Scientist: The target is acylphosphatase, with this sequence: MSDRTRAHVYVTGRVQGVFFRATTRDTAREEGADGWVKNLDDGRVEAVFEGPSAVVEAMVEFCHEGSPQARVEDVEVTEEDPEGIEGFEIRR

The starting minibinder is: DDDEVFKFNEEDMVSYSERLVKNPIKRVRNDPDYARRALRRLMRYVPDPEVRRKYAEEIIKVIREKYAGAPPETLNKLIEIVKEVYKEYQ

Folding the sequences together gives this model.
């Protein structure tokens, strides 16, 4: 029936203050992923992507690229059950 | 909300270009438009035209130097895409 998946992602590196969240939001909206992205107090970026498995995979691959000024050192990915998020937003 | 400011740094550009090229090489056969989308996003996020040129040149350099062993057709196609997208933003 549904090909909907959810990935919960933590990105480590120089990933704050480099347009990472904005680039993630724009990429997600262009690729068709639902979810959110936020900066964590420890310097990481946390994100959730929901959607068709190919779309979620593309977003995880994007996290390894990052934004043009980012230095991505690690991407942790955990699969979760979808929660039915609609749209993609930057969270505080 | 966005405190972020674009600041050009050559080491950032080199690092990013290496990461960017890795994905399009993998995906060209299955999703040839992915490379175009990724490159258009790059050009939108780099406001200075001179810096856009530097990124385009570095990306082509990475393709040629790090992936010389890949099929020539794949490399040439990716290089053509880089040039096409760069021209769109000039």

All structures and binding outcomes here are computed by a model, not measured.

In the first round, the binder gets N to D at position 9, R to L at position 44 and Y to Q at position 55. N9 grazes target R71, R44 forms a salt bridge with target E30, and Y55 rests on target P68 and hydrogen-bonds to its backbone. Would these swaps be an upgrade?

Colleague: No, a large predicted downgrade, and the model cannot place the binder reliably. Leucine cannot form the salt bridge and glutamine has no ring to lay against proline. Either loss could matter, but the mutations aren't tested separately.

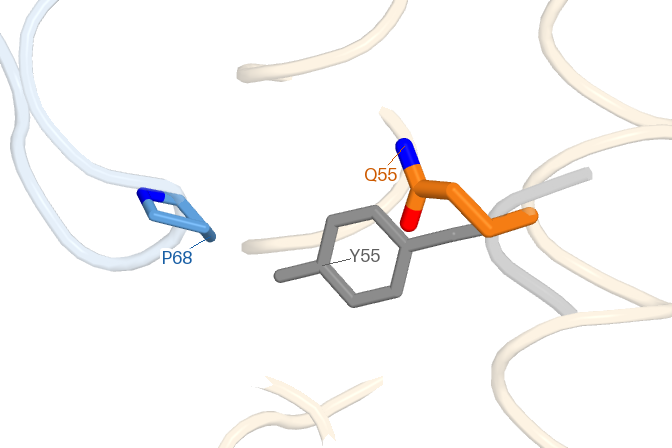
Y to Q at binder position 55 beside target P68, with the old side chain gray, the new one orange and target residues blue. Each close-up shows one of several predicted models, with close polar atoms joined by dashes; the text goes by what most predictions agree on, which may be fewer bonds.

Scientist: Rate V to T at position 5, Y to F at position 16 and L to R at position 75. V5 brushes target F19 and Q69, Y16 in the first helix lies against target S67 and P68, and L75 has no lasting target contact.

Colleague: Most likely neutral, by prediction, so the starting design remains the baseline. T5 and R75 engage the target no more than their predecessors. F16 keeps the packing and adds target E65, suggesting that the tyrosine hydroxyl is dispensable.

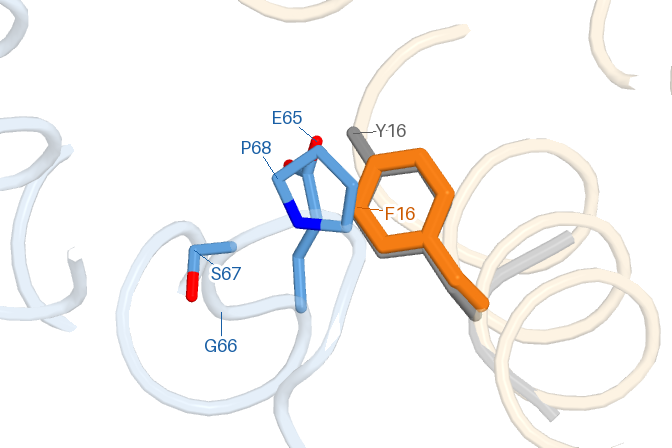
Y to F at binder position 16, with target E65, G66, S67 and P68.

Scientist: I'm tempted to skip E to K at position 4, F to A at position 6 and R to V at position 41. E4 lies along target G17 to F19, hydrogen-bonds to that loop's backbone and pairs with target R21. F6 leans on target Q69. R41, in the second helix, hydrogen-bonds to target T27 and forms salt bridges with target E30 and E31. Would I miss a better binder?

Colleague: No, predicted binding declines sharply, with no dependable pose. Lysine may repel target R21, alanine removes a ring, and valine cannot pair with the glutamates. Their shares of the damage are unknown.

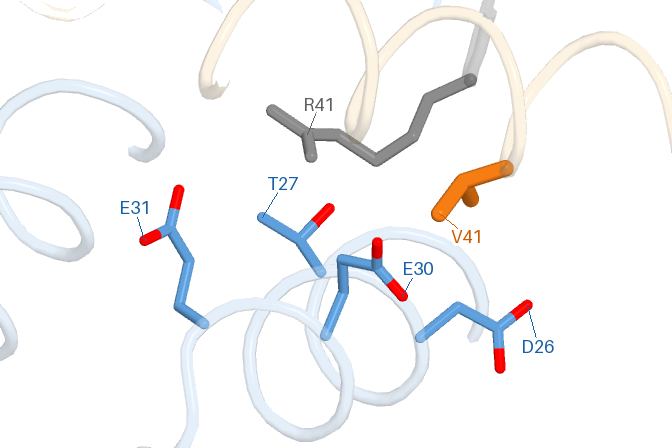
R to V at binder position 41, with target D26, T27, E30 and E31.

Scientist: Take E to F at position 4 alone, replacing the glutamate that holds the target's G17 to F19 loop and R21. Is binding increased, decreased or unchanged?

Colleague: Essentially unchanged in the prediction. F4 sits against target F19 and Q69, while binder V46 loses its contact with target P68 and binder Y55 its hydrogen bond there. The new ring's packing may offset the lost polar contacts.

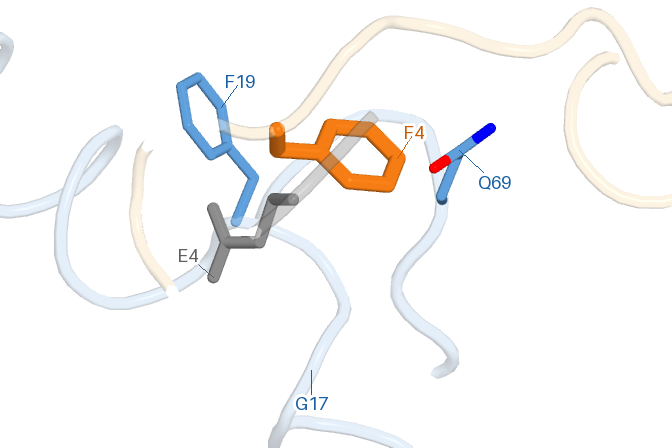
E to F at binder position 4, with target G17, F19 and Q69 and the old binder overlaid on the new pose.

Scientist: Now combine Y to F at position 16, N to R at position 23 and Y to F at position 45. Y16 covers target S67 and P68, and N23 skims target E61. Y45 contacts target T23 and P68 and hydrogen-bonds to target D26. Is the effect on affinity positive, negative or null?

Colleague: About null, as modelled. F16 adds target E65, R23 meets target E61 and forms a salt bridge with E65, and F45 shifts to target F19. The bond to D26 goes, as do the contacts of binder E11 with target R71, binder D12 with target Q69, and binder V46 with target P68. Gains and losses may cancel.

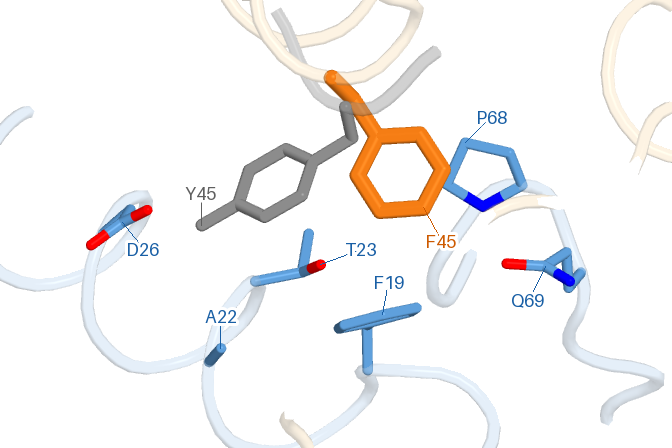
Y to F at binder position 45, with target F19, A22, T23, D26, P68 and Q69.

Scientist: Suppose we put in E to K at position 11, R to K at position 41 and L to A at position 42. E11 pairs with target R71, R41 engages target T27, E30 and E31, and L42 nestles against target P68. An upgrade?

Colleague: No, a steep predicted downgrade, with no convincing complex. K11 would face a like charge, and alanine offers proline little surface. K41 stays positive but lacks arginine's broad hydrogen-bonding head. Any of these could contribute.

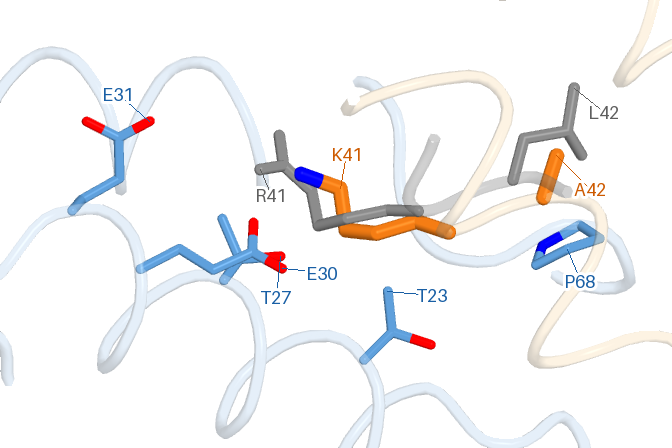
R to K at binder position 41 and L to A at 42, with target T23, T27, E30, E31 and P68.

Scientist: How would you rate E to M at position 11 by itself? That glutamate forms a salt bridge with target R71.

Colleague: Probably neutral for predicted binding. M11 only brushes R71. The bridge seems expendable, perhaps because binder D12 also pairs with that arginine in the baseline.

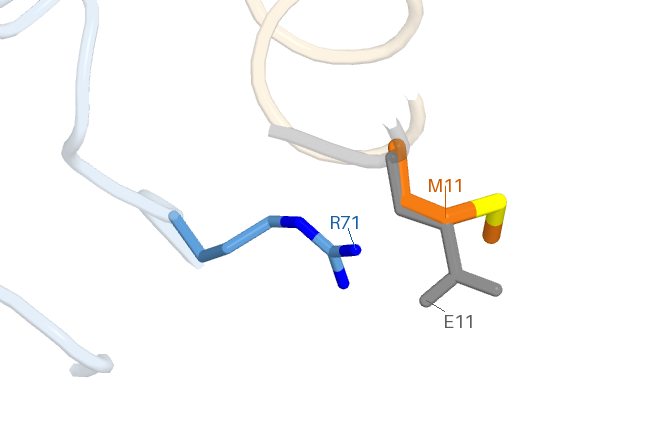
E to M at binder position 11, with target R71.

Scientist: Would I miss anything by dropping E to G at position 4, V to E at position 5 and Y to K at position 55? E4 holds the target's G17 to F19 loop and R21, V5 lightly touches target F19 and Q69, and Y55 packs and hydrogen-bonds at target P68.

Colleague: No, predicted binding declines and the placement is uncertain. Glycine supplies neither glutamate's bonds nor phenylalanine's packing, and lysine removes a ring from P68. I can't single out a cause.

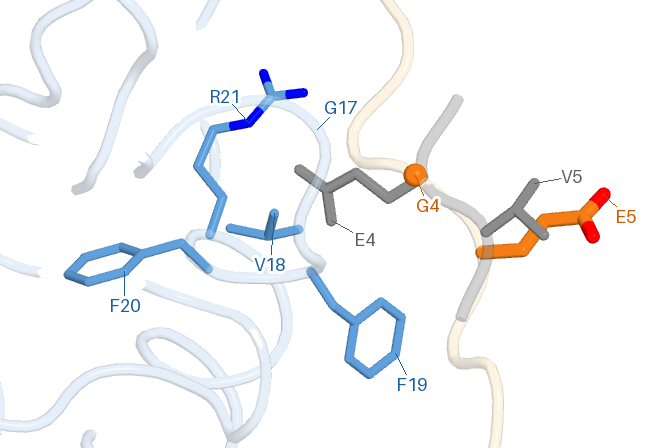
E to G at binder position 4 and V to E at 5, with target G17 through R21.

Scientist: Classify R to N at position 27, where the first helix makes a salt bridge to target E61. Does binding rise, fall or hold?

Colleague: It is predicted to hold. N27 hydrogen-bonds to the same glutamate, so a neutral polar partner appears sufficient. The baseline is still the starting design.

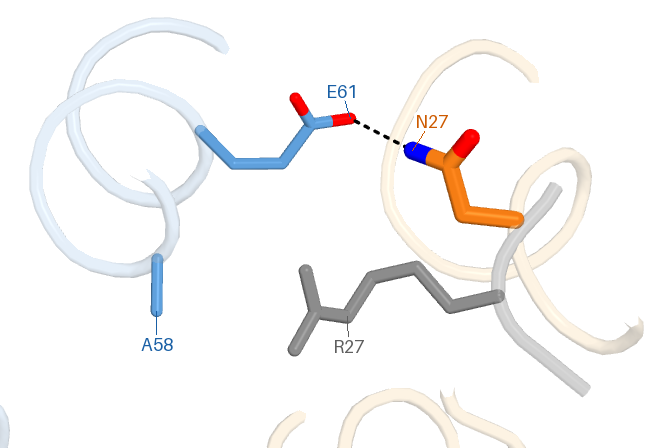
R to N at binder position 27, with target A58 and E61.

Scientist: What is the effect of F to N at position 6, R to N at position 19 and R to H at position 37? F6 rests on target Q69, R19 hydrogen-bonds to the backbone of target H64, E65 and A70, and R37 pairs with target E31.

Colleague: Strongly negative in the prediction, leaving no trustworthy pose. Asparagine is probably too short to span R19's backbone partners, but the lost ring at 6 and the largely uncharged histidine at 37 could matter too.

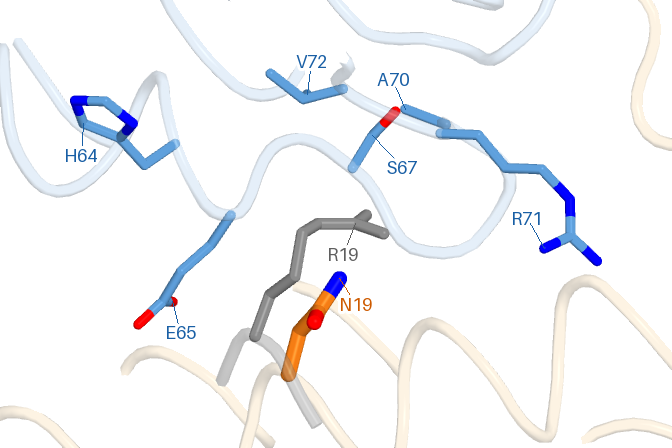
R to N at binder position 19, with target H64, E65, S67, A70, R71 and V72.

Scientist: Suppose we try D to W at position 2, E to T at position 4 and R to A at position 37. D2 grazes target R21, E4 binds R21 and the preceding loop, and R37 bridges to target E31. Would that be an upgrade?

Colleague: No, a major computed downgrade, without a settled binding position. Charge pairs go from both ends of the interface. Since position 4 tolerates phenylalanine, losing its charge is unlikely to be the whole explanation.

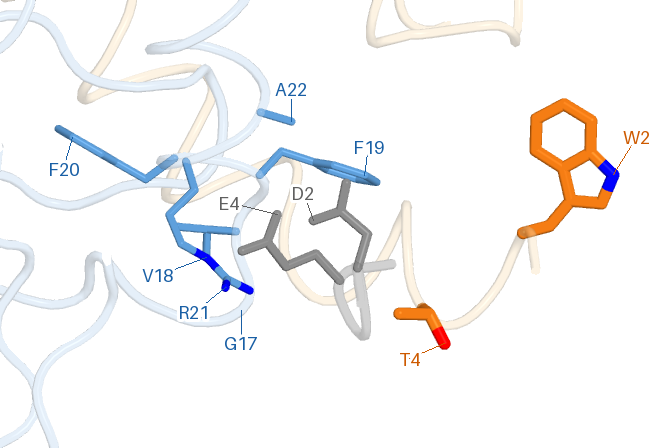
E to T at binder position 4 and D to W at 2, with target G17 through A22 and the variant overlaid on the earlier pose.

Scientist: Rate R to Y at position 19 alone. The arginine lies against target E65 and bonds to the backbone of target H64, E65 and A70.

Colleague: Most likely harmful, the model says. Y19 still touches E65 but makes none of those bonds, and binder Y45, V46 and Y55 each lose an interaction with target P68. New links from binder D3, E11 and S15 to target R21, R71 and E65, respectively, don't make up for it. Arginine probably suits this spot because it can donate hydrogen bonds to several backbone carbonyls at once.

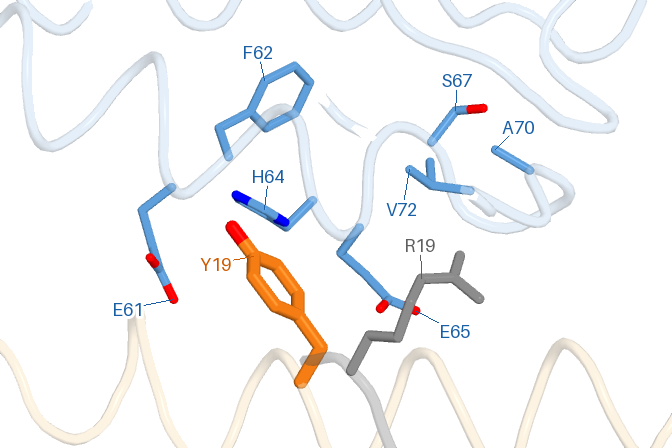
R to Y at binder position 19, with target E61, F62, H64, E65, S67, A70 and V72.

Scientist: I'm inclined to pass over V to F at position 5, N to K at position 23 and R to H at position 41. V5 skims target F19 and Q69, N23 skims target E61, and R41 binds target T27, E30 and E31. Would I miss a better binder?

Colleague: No, expected binding drops. F5 makes no persistent contact, and K23 only grazes target E61 and E65. H41 hydrogen-bonds to T27 and E30 but forms no salt bridges, a plausible cost on this acidic helix. Binder R44 gains a bridge to target D26, while binder R19 loses its bond to E65 and binder Y45 leaves target T23 and P68.

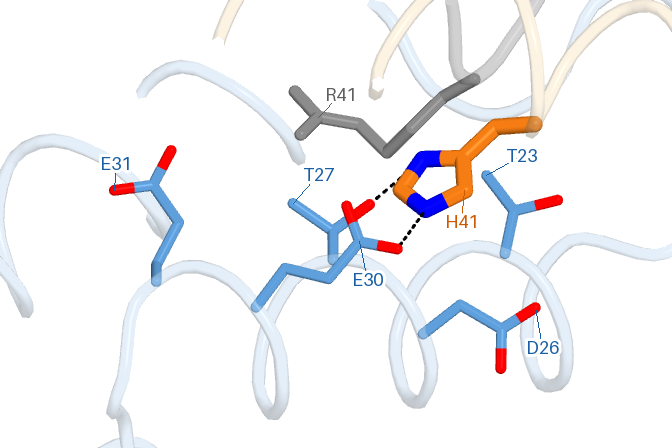
R to H at binder position 41, with target T23, D26, T27, E30 and E31.

Scientist: Classify Y to Q at position 16, whose ring lies on target S67 and P68. Increased, decreased or unchanged?

Colleague: Greatly decreased in the prediction, and no reliable pose emerges. This mutation acts alone, and designs with phenylalanine here hold up, so the aromatic ring is probably what this proline-containing loop needs.

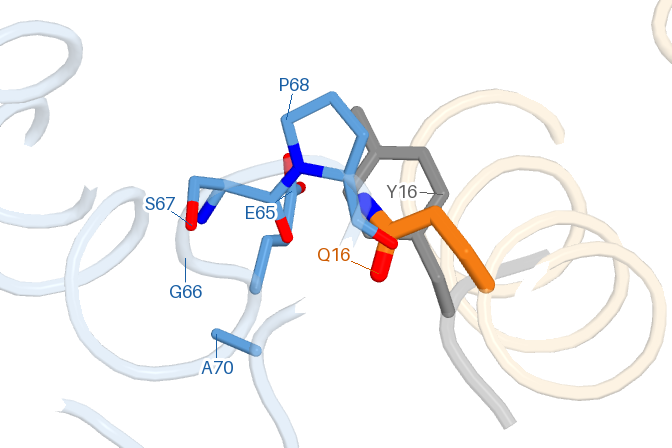
Y to Q at binder position 16, with target E65, G66, S67, P68 and A70.

Scientist: Consider D to E at position 3, Y to F at position 16 and L to Q at position 42. D3 has no regular target contact, Y16 covers target S67 and P68, and L42 touches target P68. Is the effect positive, negative or null?

Colleague: Strongly positive for predicted affinity, and all three mutations enter the new baseline. E3 stays unengaged, F16 keeps the packing, and Q42 hydrogen-bonds to target E65 and the backbone of target G66. Binder R41 adds packing with target D26 and E31, and binder M43 reaches P68, though binder Y45 leaves target T23 and P68. Q42's amide may satisfy polar groups that leucine cannot. That is a plausible source of the gain, but no variant isolates it.

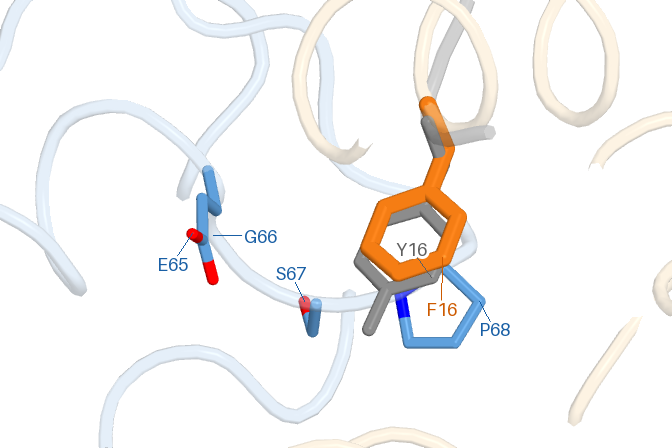
Y to F at binder position 16, with target E65, G66, S67 and P68.

Scientist: Suppose we add P to L at position 24 to that baseline. The proline sits in the first helix, with no sustained target contact. An upgrade?

Colleague: Yes, a predicted upgrade, and it is carried forward. L24 doesn't engage the target either, but binder S15 now meets target R71, binder L20 packs against target E65, and binder N23 hydrogen-bonds to E65. Binder M43 loses target P68. Proline disrupts helical hydrogen bonding, so leucine may let the helix seat better.

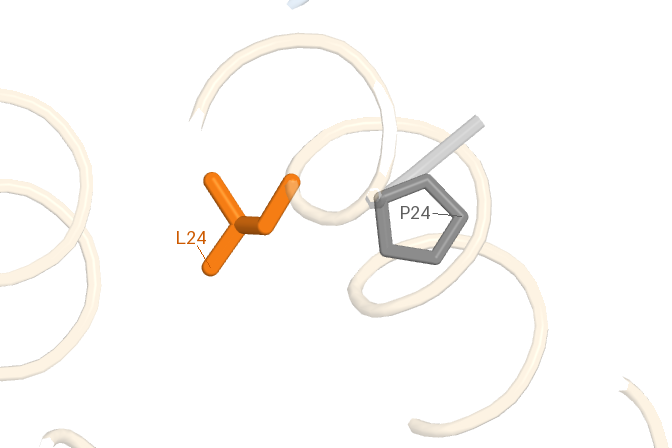
P to L at binder position 24, with no target residue close enough to be drawn.

Scientist: Which design is best overall?

Colleague: That one, carrying E3, F16, L24 and Q42. It is predicted to bind far better than the start, with a confidently modelled interface: DDEEVFKFNEEDMVSFSERLVKNLIKRVRNDPDYARRALRRQMRYVPDPEVRRKYAEEIIKVIREKYAGAPPETLNKLIEIVKEVYKEYQ

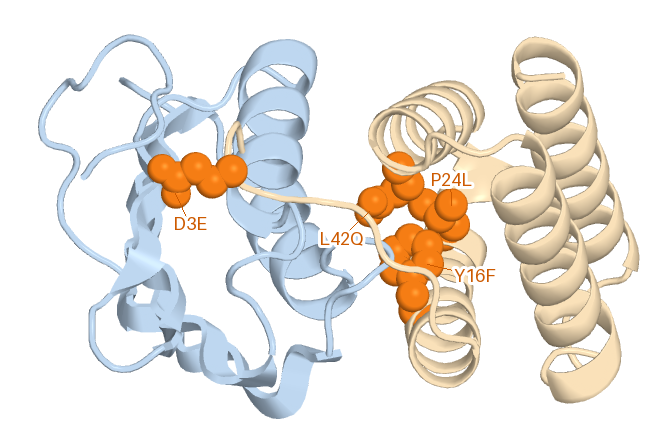
The final complex, with the target pale blue, the binder pale orange and side chains that differ from the start as orange spheres.

Scientist: So what does this target want from a binder?

Colleague: The predictions favor an aromatic ring at binder position 16 against target S67 and P68, and arginine at 19 for the nearby backbone. They also favor leucine over proline at 24. Glutamine at 42, bonding to target E65 and G66, looks useful, though it arrives with other mutations.

Binder R37, R41 and R44 complement the target's acidic D26, E30 and E31, while binder D12 pairs with target R14 and R71. Binder F6 and Y55 lay rings on target Q69 and P68. These seem worth keeping, although D12 is never varied and the others change only in combinations. Position 4 accepts glutamate or phenylalanine, 11 tolerates methionine, and 27 tolerates asparagine.

The predictions argue against trading the ring at 16 for glutamine, replacing R19 with tyrosine, or stripping several charge pairs and packing contacts at once.